Mutating a nanobody against a transglycosylase SLT domain

The binder covers a patch of helices and loops on a transglycosylase SLT domain-containing protein from Terriglobia. This surface combines an acidic stretch, several nonpolar and basic side chains, and the protein's C-terminal tail.

Target sequence: MRKLITSGMFVMGIVSLPVSMSLSQARTTPSSDYRNDPRLQTLRNFFSKAECPAAKYSEAFLEAADAYELDWRLLPSLSFVESTGGKSARFNNLFGWDSGRAHFPNPIAAIHAVGYKLANSILYKDKSLDRLLATYNPKLEYAQKVKSVMRRISPSE

Starting nanobody: EVQLQASGGGLVQAGGSLRLSCAASGRTFNIIRMAWFRQAPGKEREFVTAITWARGRTSYTDSVKGRFTISRDNAKNTVYLEMNSLKPEDTAVYYCATALMGGGNLGSDSSEYQYWGQGTQVTVSS

Structure prediction before any mutation:
């Protein structure tokens, strides 16, 4: 069975991570804010069970989801589908950005860059989950794969 | 499963005010957004307002901007709709709804909401 390689992404005009960090520096200790958050252990368990390198960035996934007001399972699920939670990532490109060619200085930068783009880019903002995922990768089965991973992380039911 | 209980409707004169509430119970862990929709007799259900659970970002349909305010109390799993300067065209059954999976949108399409309350009637007399 072939591993998913991220060559199918259609992303145009990716811009840099937002720099609005001045007052939020007091929020750079998210471990205390997230220690009692059941989403944190849930996400750690999901990635650790699959032996994904991304497990250690579970707090960063939650921080980005909250900062950009995304479903907290979305970015982890995209990274799982695109690089199996970092197993096949090159250049810290957990999300297969720019057909796998994107370079990030670290995985947290990748998480925030993609999260910002999904929330703010004209290509993605205000789209429903299905339309957002179809924009991310137009293959017919892609959205169902991502949503299946989201349900594996935490069922809606 | 999420159960939603909406309340606070009633009969009010034009220009008056009402406050609706909607309490969520059950498996509320994955709530990402809550919304109010309304349906007048013979019309399609329409979006009124939504609020995101994490940071409280809001949106409103144009006809209610400046008159209606949505708020939330995450500890009580409850959203409120404060309705002021009510008009006869606001007469409708008001439904609260939850989204348990989504993108980052505020979600004005009813198909993005998985659980719905039974509604509460608001009647505004002229």

All structures and outcomes here come from computation, and no affinity has been measured. Residues are numbered sequentially along each chain, without an antibody scheme. Every mutation is in the nanobody, whose binding loops are CDR1, CDR2 and CDR3. Each candidate is built from, and compared with, the best design so far, called the working design.

1. What happens with Phe29 to Ile in CDR1, plus Thr52 to Asp and Arg55 to Phe in CDR2? Result: predicted affinity falls sharply, and no reliable pose emerges. Phe29 rested on the target's Pro38, Arg39 and Trp72, while Thr52 and the Arg55 backbone hydrogen-bonded to its Glu69. Aspartate may repel that glutamate, but any of the mutations could be responsible.

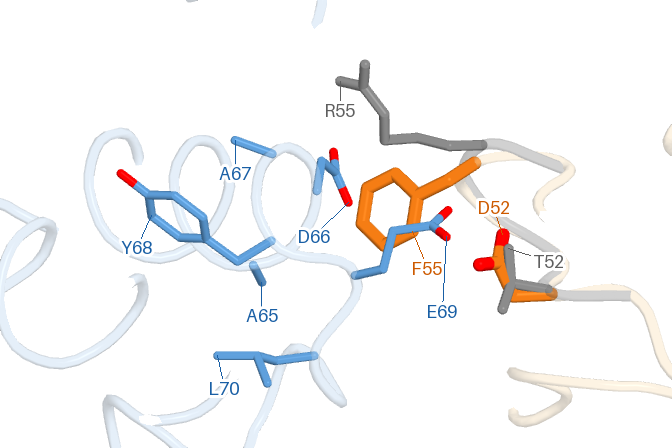
Arg55 to Phe and Thr52 to Asp, overlaid on the earlier pose near Asp66, Ala67 and Glu69, with old side chains gray, new ones orange and target residues blue. Only one of the repeated predictions is pictured each time, with dashes for its possible hydrogen bonds; the text counts only contacts that most of the models share.

2. How do Arg55 to Asp and the CDR3 mutations Leu100 to Glu and Gly104 to Arg fare? Result: the candidate ranks far worse, and its placement is uncertain. Arg55 lay against the target's Ala67 and Glu69, Leu100 against its Ser156, and Gly104 only grazed it. Reversing a charge beside Glu69 is one plausible cost among several.

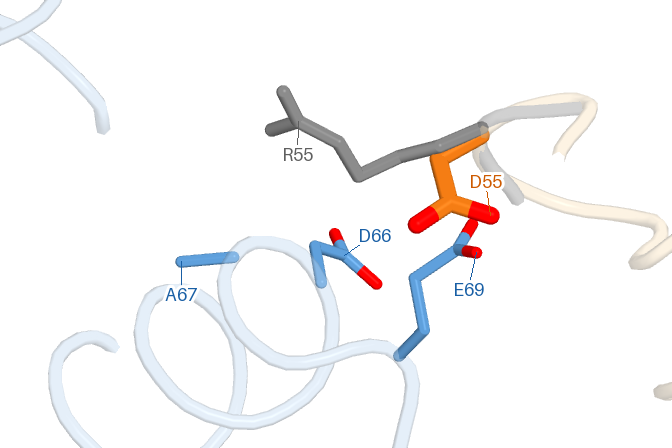
Arg55 to Asp, overlaid on the earlier pose beside target Asp66, Ala67 and Glu69.

3. What about Thr52 to Glu alone? Result: it is predicted to be very harmful, leaving no trustworthy pose. The threonine hydroxyl hydrogen-bonded to the target's Glu69. Glutamate normally cannot donate that bond and brings a like charge, which probably explains the loss.

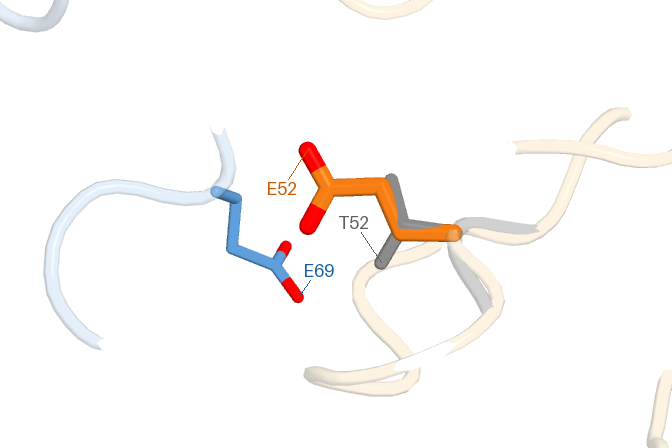
Thr52 to Glu, overlaid on the earlier pose beside target Glu69.

4. How does Met101 to Tyr in CDR3 compare? Result: it underperforms badly in silico, with no dependable complex. Flexible methionine nestled against the target's Leu129, Lys147 and Met150. A rigid ring may be hard to accommodate with the rest of this loop unchanged.

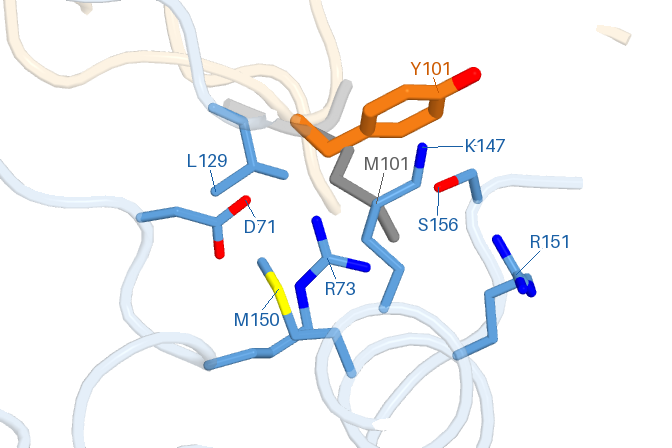
Met101 to Tyr, overlaid on the earlier pose near target Leu129, Lys147 and Met150.

5. What follows from Arg57 to Leu in CDR2 with Tyr115 to Phe in CDR3? Result: the pair is predicted to diminish binding greatly, and the pose is unresolved. Arg57 formed a salt bridge with the target's Glu69, which leucine cannot do. Tyr115 only brushed the target's tail, so the bridge is the likelier cause, though neither mutation is tested alone.

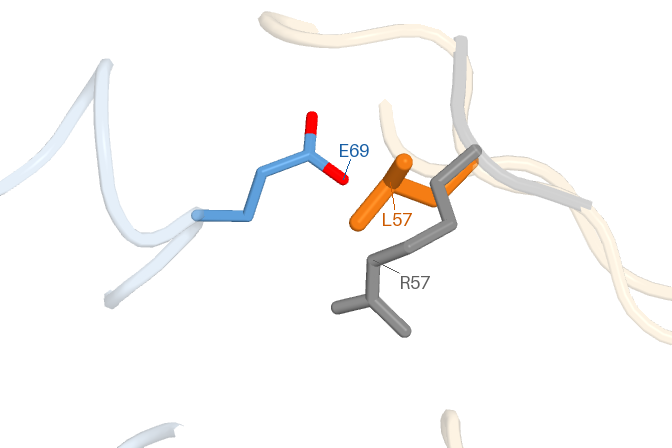
Arg57 to Leu, overlaid on the earlier pose beside target Glu69.

6. What does Phe29 to Leu do? Result: predicted affinity rises, and this becomes the working design. Leucine keeps the contacts with the target's Pro38, Arg39 and Trp72, and its backbone gains a hydrogen bond to Trp72. The smaller side chain may let CDR1 settle closer. Elsewhere, the binder's Gly103 loses its backbone bond to the target's Asp71.

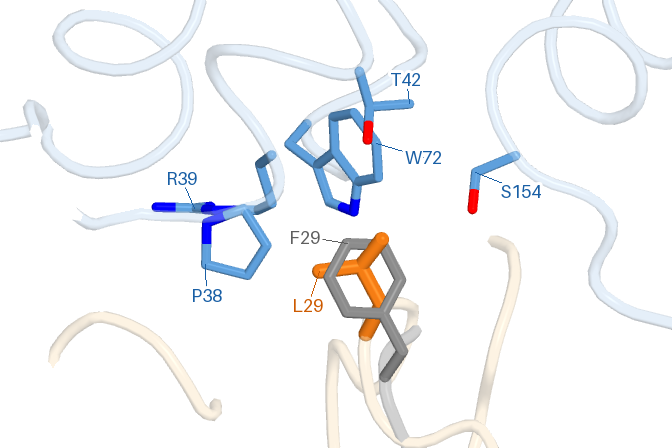
Phe29 to Leu among target Pro38, Arg39 and Trp72.

7. Suppose Leu100 to Gly accompanies Met101 to Tyr? Result: the candidate ranks far worse and cannot be placed with confidence. Leu100 lay against the target's Ser156, its backbone bonding to that residue and Arg73. Glycine could keep such bonds, but the extra flexibility does not appear sufficient to accommodate tyrosine in place of Met101.

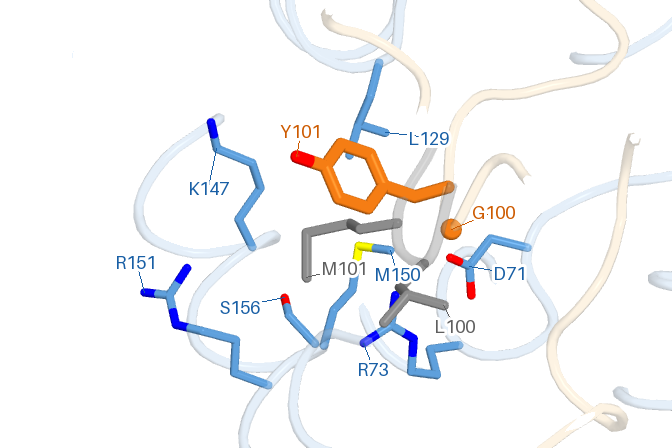
Met101 to Tyr and Leu100 to Gly near target Arg73, Leu129, Met150 and Ser156.

8. How does the binder respond to Arg27 to Tyr in CDR1, Leu100 to Phe and Tyr115 to Asp? Result: predicted affinity drops steeply, and no pose is convincing. Arg27 touched the target's Pro155, and the other two residues lay by its Ser156. New rings might crowd this tail, or aspartate might repel the target's Glu157.

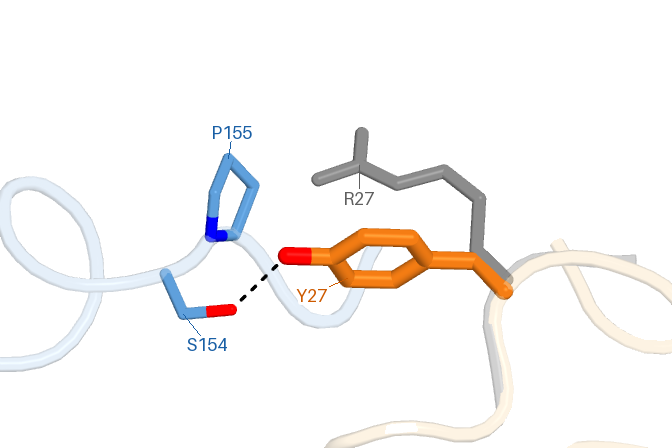
Arg27 to Tyr beside target Ser154 and Pro155.

9. What if CDR3 takes Leu100 to Glu, Gly102 to Tyr and Gly103 to His? Result: the set is predicted to be very harmful, with the docking left uncertain. The Gly102 backbone bonded to the target's Asp71, and Gly103 skimmed nearby residues, including the target's Leu129. Two rings could overfill this space, although the glutamate may also contribute.

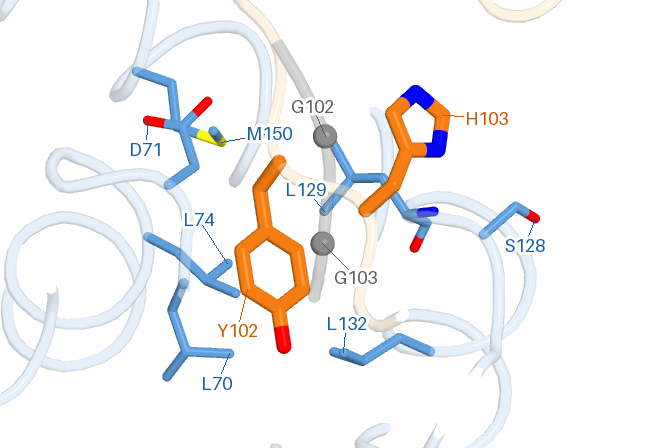
Gly103 to His and Gly102 to Tyr, overlaid on the earlier pose near target Asp71, Leu129 and Leu132.

10. Where does Arg55 to Tyr lead, with Asn105 to Thr and Glu112 to Gln in CDR3? Result: the candidate underperforms heavily in silico and lacks a credible pose. Arg55 hydrogen-bonded to the backbone of the target's Ala67, Asn105 lay on its Asp126 and Lys127, and Glu112 grazed its Ser128. Losing a positive charge near the acidic stretch may matter, but the effects cannot be separated.

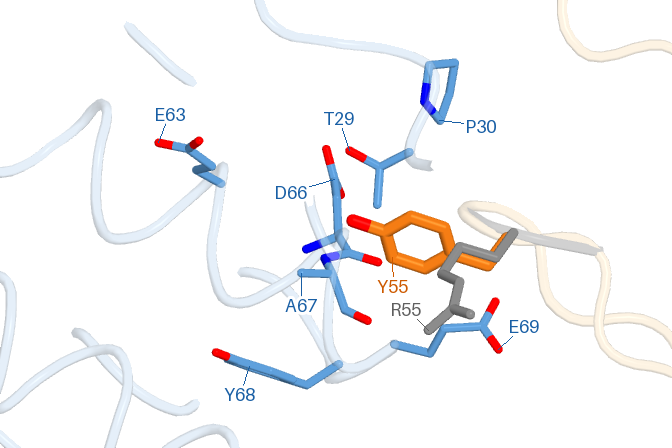
Arg55 to Tyr, overlaid on the earlier pose near target Asp66, Ala67 and Glu69.

11. What comes of Arg27 to Gly with Asn105 to Asp? Result: these are predicted to diminish binding severely, and the arrangement is unclear. Glycine removes the side chain that met the target's Pro155, while aspartate puts a negative charge where Asn105 met its Asp126. Either could be costly.

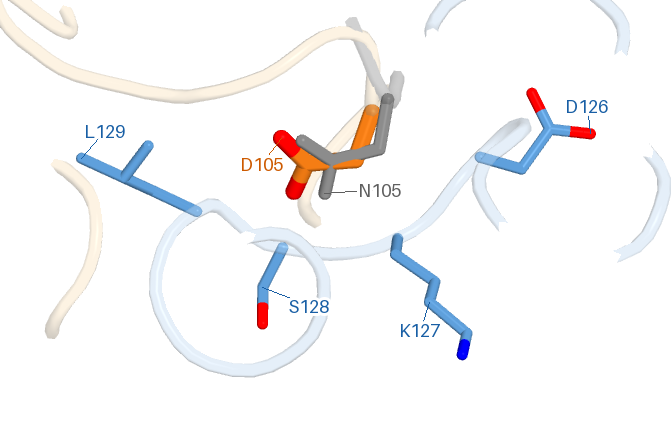
Asn105 to Asp beside target Asp126 and Lys127.

12. What about Leu100 to Gly, Met101 to Tyr and Gly103 to Thr together? Result: the combination is predicted to boost binding and becomes the working design. Gly100 keeps the backbone bonds to the target's Arg73 and Ser156. Tyr101 trades methionine's contacts with the target's Leu129 and Lys147 for Arg73, Arg151 and the tail, retaining Met150 and hydrogen-bonding to Glu157 and the Ser156 backbone. Thr103 now covers the target's Leu129 and bonds to its Lys127 backbone. The binder's Arg27 and Asn30 also gain hydrogen bonds. Only Thr103 distinguishes this from candidate 7, so it makes the difference in this setting, perhaps by anchoring the loop while tyrosine turns toward the tail.

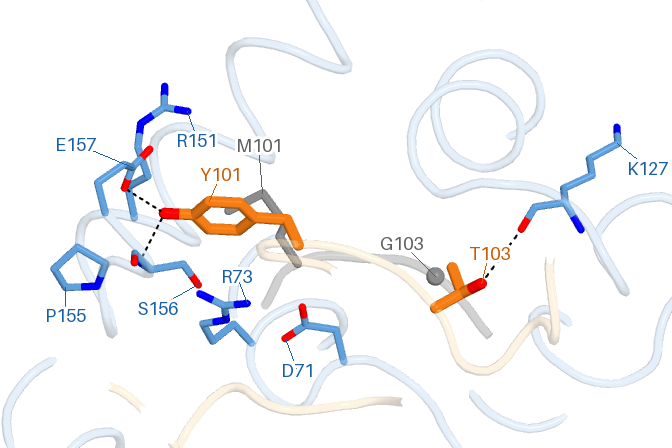
Met101 to Tyr and Gly103 to Thr near target Arg73, Lys127, Arg151, Ser156 and Glu157.

13. How do Arg55 to Pro and Gly102 to Leu perform? Result: they rank far worse, with no secure pose. Both original residues made backbone hydrogen bonds, Arg55 to the target's Glu69 and Gly102 to its Asp71. Proline has no amide hydrogen to donate, and leucine may crowd the approach to Asp71.

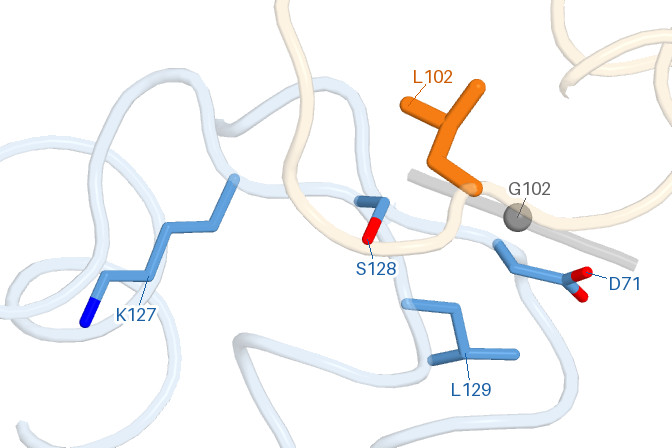
Gly102 to Leu, overlaid on the earlier pose near target Asp71, Ser128 and Leu129.

14. What is the effect of Ala99 to Asn and Gly107 to Ser in CDR3? Result: the pair outperforms the working design in silico and replaces it. Neither position touches the target consistently, before or after, although the binder's Asn105 gains a hydrogen bond to the target's Asp126 backbone. A change in loop shape is possible, but direct contacts do not explain the gain.

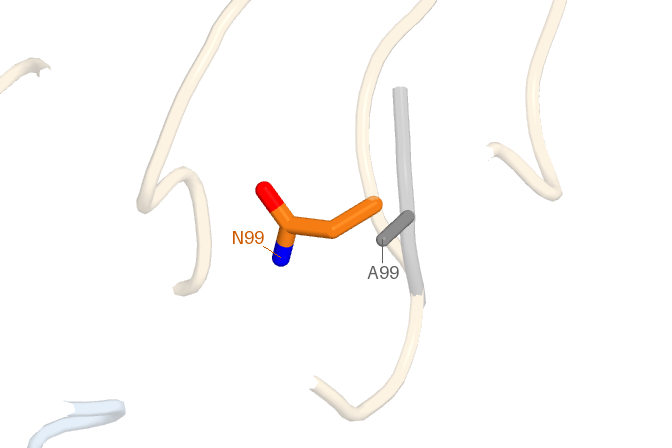
Ala99 to Asn, with no target residue close enough to be drawn.

15. And Gly102 to His by itself? Result: predicted affinity falls a long way. Histidine loses glycine's backbone bond to the target's Asp71 and makes only glancing contact. The binder's Asn30 and Gly100 each lose a bond to the tail, and Tyr101 leaves the target's Met150. This suggests that bulk here displaces the loop.

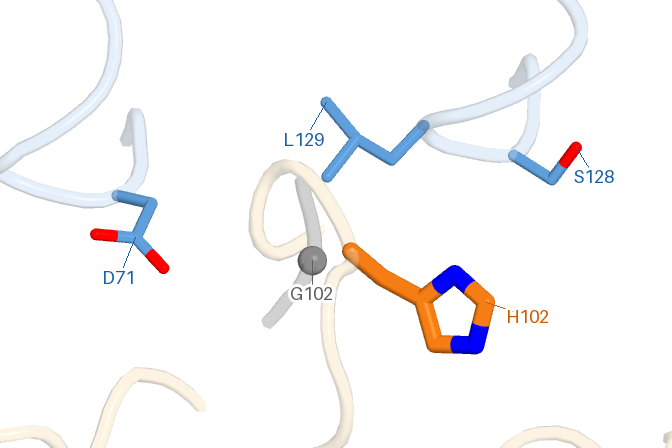
Gly102 to His beside target Asp71, Ser128 and Leu129.

16. What happens with Tyr101 to Leu? Result: it is predicted to be strongly harmful. Leucine touches the target's Lys147, Met150 and Arg151, but gives up tyrosine's hydrogen bonds to its Ser156 and Glu157. The binder's Asn30 and Gly100 also lose bonds, while Thr103 gains contacts with the target's Asp71 and Leu132. These gains apparently cannot offset the looser hold on the tail.

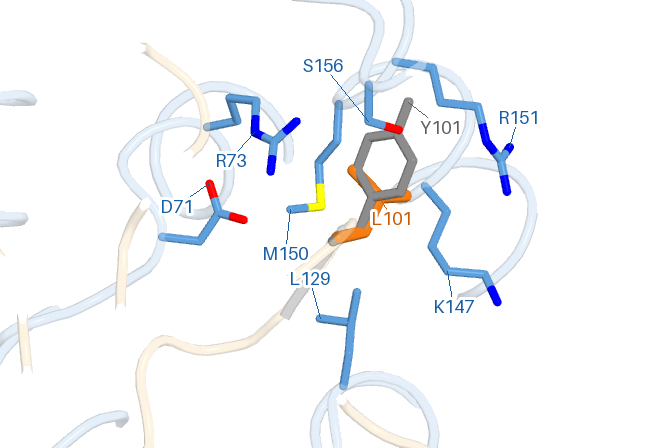
Tyr101 to Leu near target Lys147, Met150, Arg151 and Ser156.

17. How do Arg27 to Lys, Gly56 to Tyr in CDR2 and Asn105 to Gly turn out? Result: the candidate ranks far worse, and its pose is in doubt. Arg27 bonded to the target's backbone at Pro155 and Glu157, which lysine may bridge less well. Glycine removes the amide with which Asn105 reached the target's Asp126, and tyrosine adds bulk where Gly56 skirted its Glu69. The cause remains ambiguous.

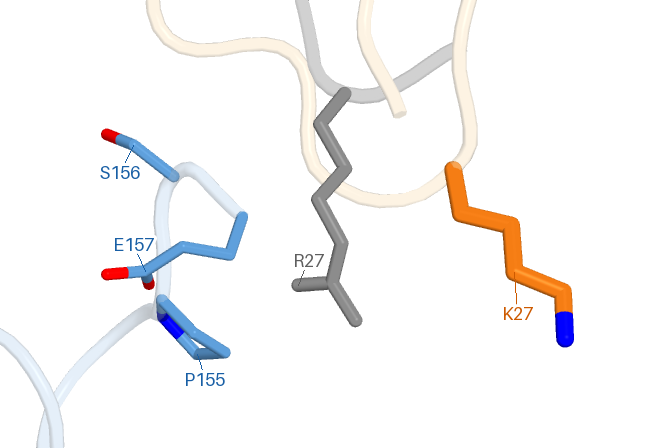
Arg27 to Lys, overlaid on the earlier pose beside target Pro155, Ser156 and Glu157.

Candidate 14 is the best overall, ranking far above the start with a confidently predicted interface. It carries Phe29 to Leu, Ala99 to Asn, Leu100 to Gly, Met101 to Tyr, Gly103 to Thr and Gly107 to Ser.

Final nanobody: EVQLQASGGGLVQAGGSLRLSCAASGRTLNIIRMAWFRQAPGKEREFVTAITWARGRTSYTDSVKGRFTISRDNAKNTVYLEMNSLKPEDTAVYYCATNGYGTGNLSSDSSEYQYWGQGTQVTVSS

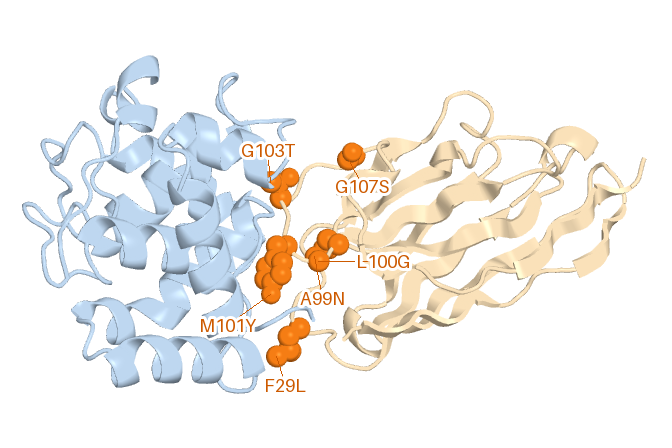
The final complex, with the target pale blue, the binder pale orange and side chains that differ from the start as orange spheres.

What does this target want from a binder? At its Glu69, the predictions favor hydrogen-bond donors and positive charge, supplied by the binder's Thr52, Arg55 and Arg57. Against its Pro38 and Arg39, they prefer leucine to phenylalanine at binder position 29. The target's tail is held by the binder's Arg27, Asn30, Tyr115, the Gly100 backbone and Tyr101, whose ring and hydroxyl suit this mixed surface.

In CDR3, the predictions favor Gly100, Tyr101 and Thr103 as a set, with the small, polar threonine at the target's Lys127 and Leu129. They also favor keeping Gly102 against the target's Asp71 and, less certainly, Asn105 against its Asp126. They argue against acidic side chains facing Glu69, bulk at binder position 102, and introducing Tyr101 without its supporting neighbors.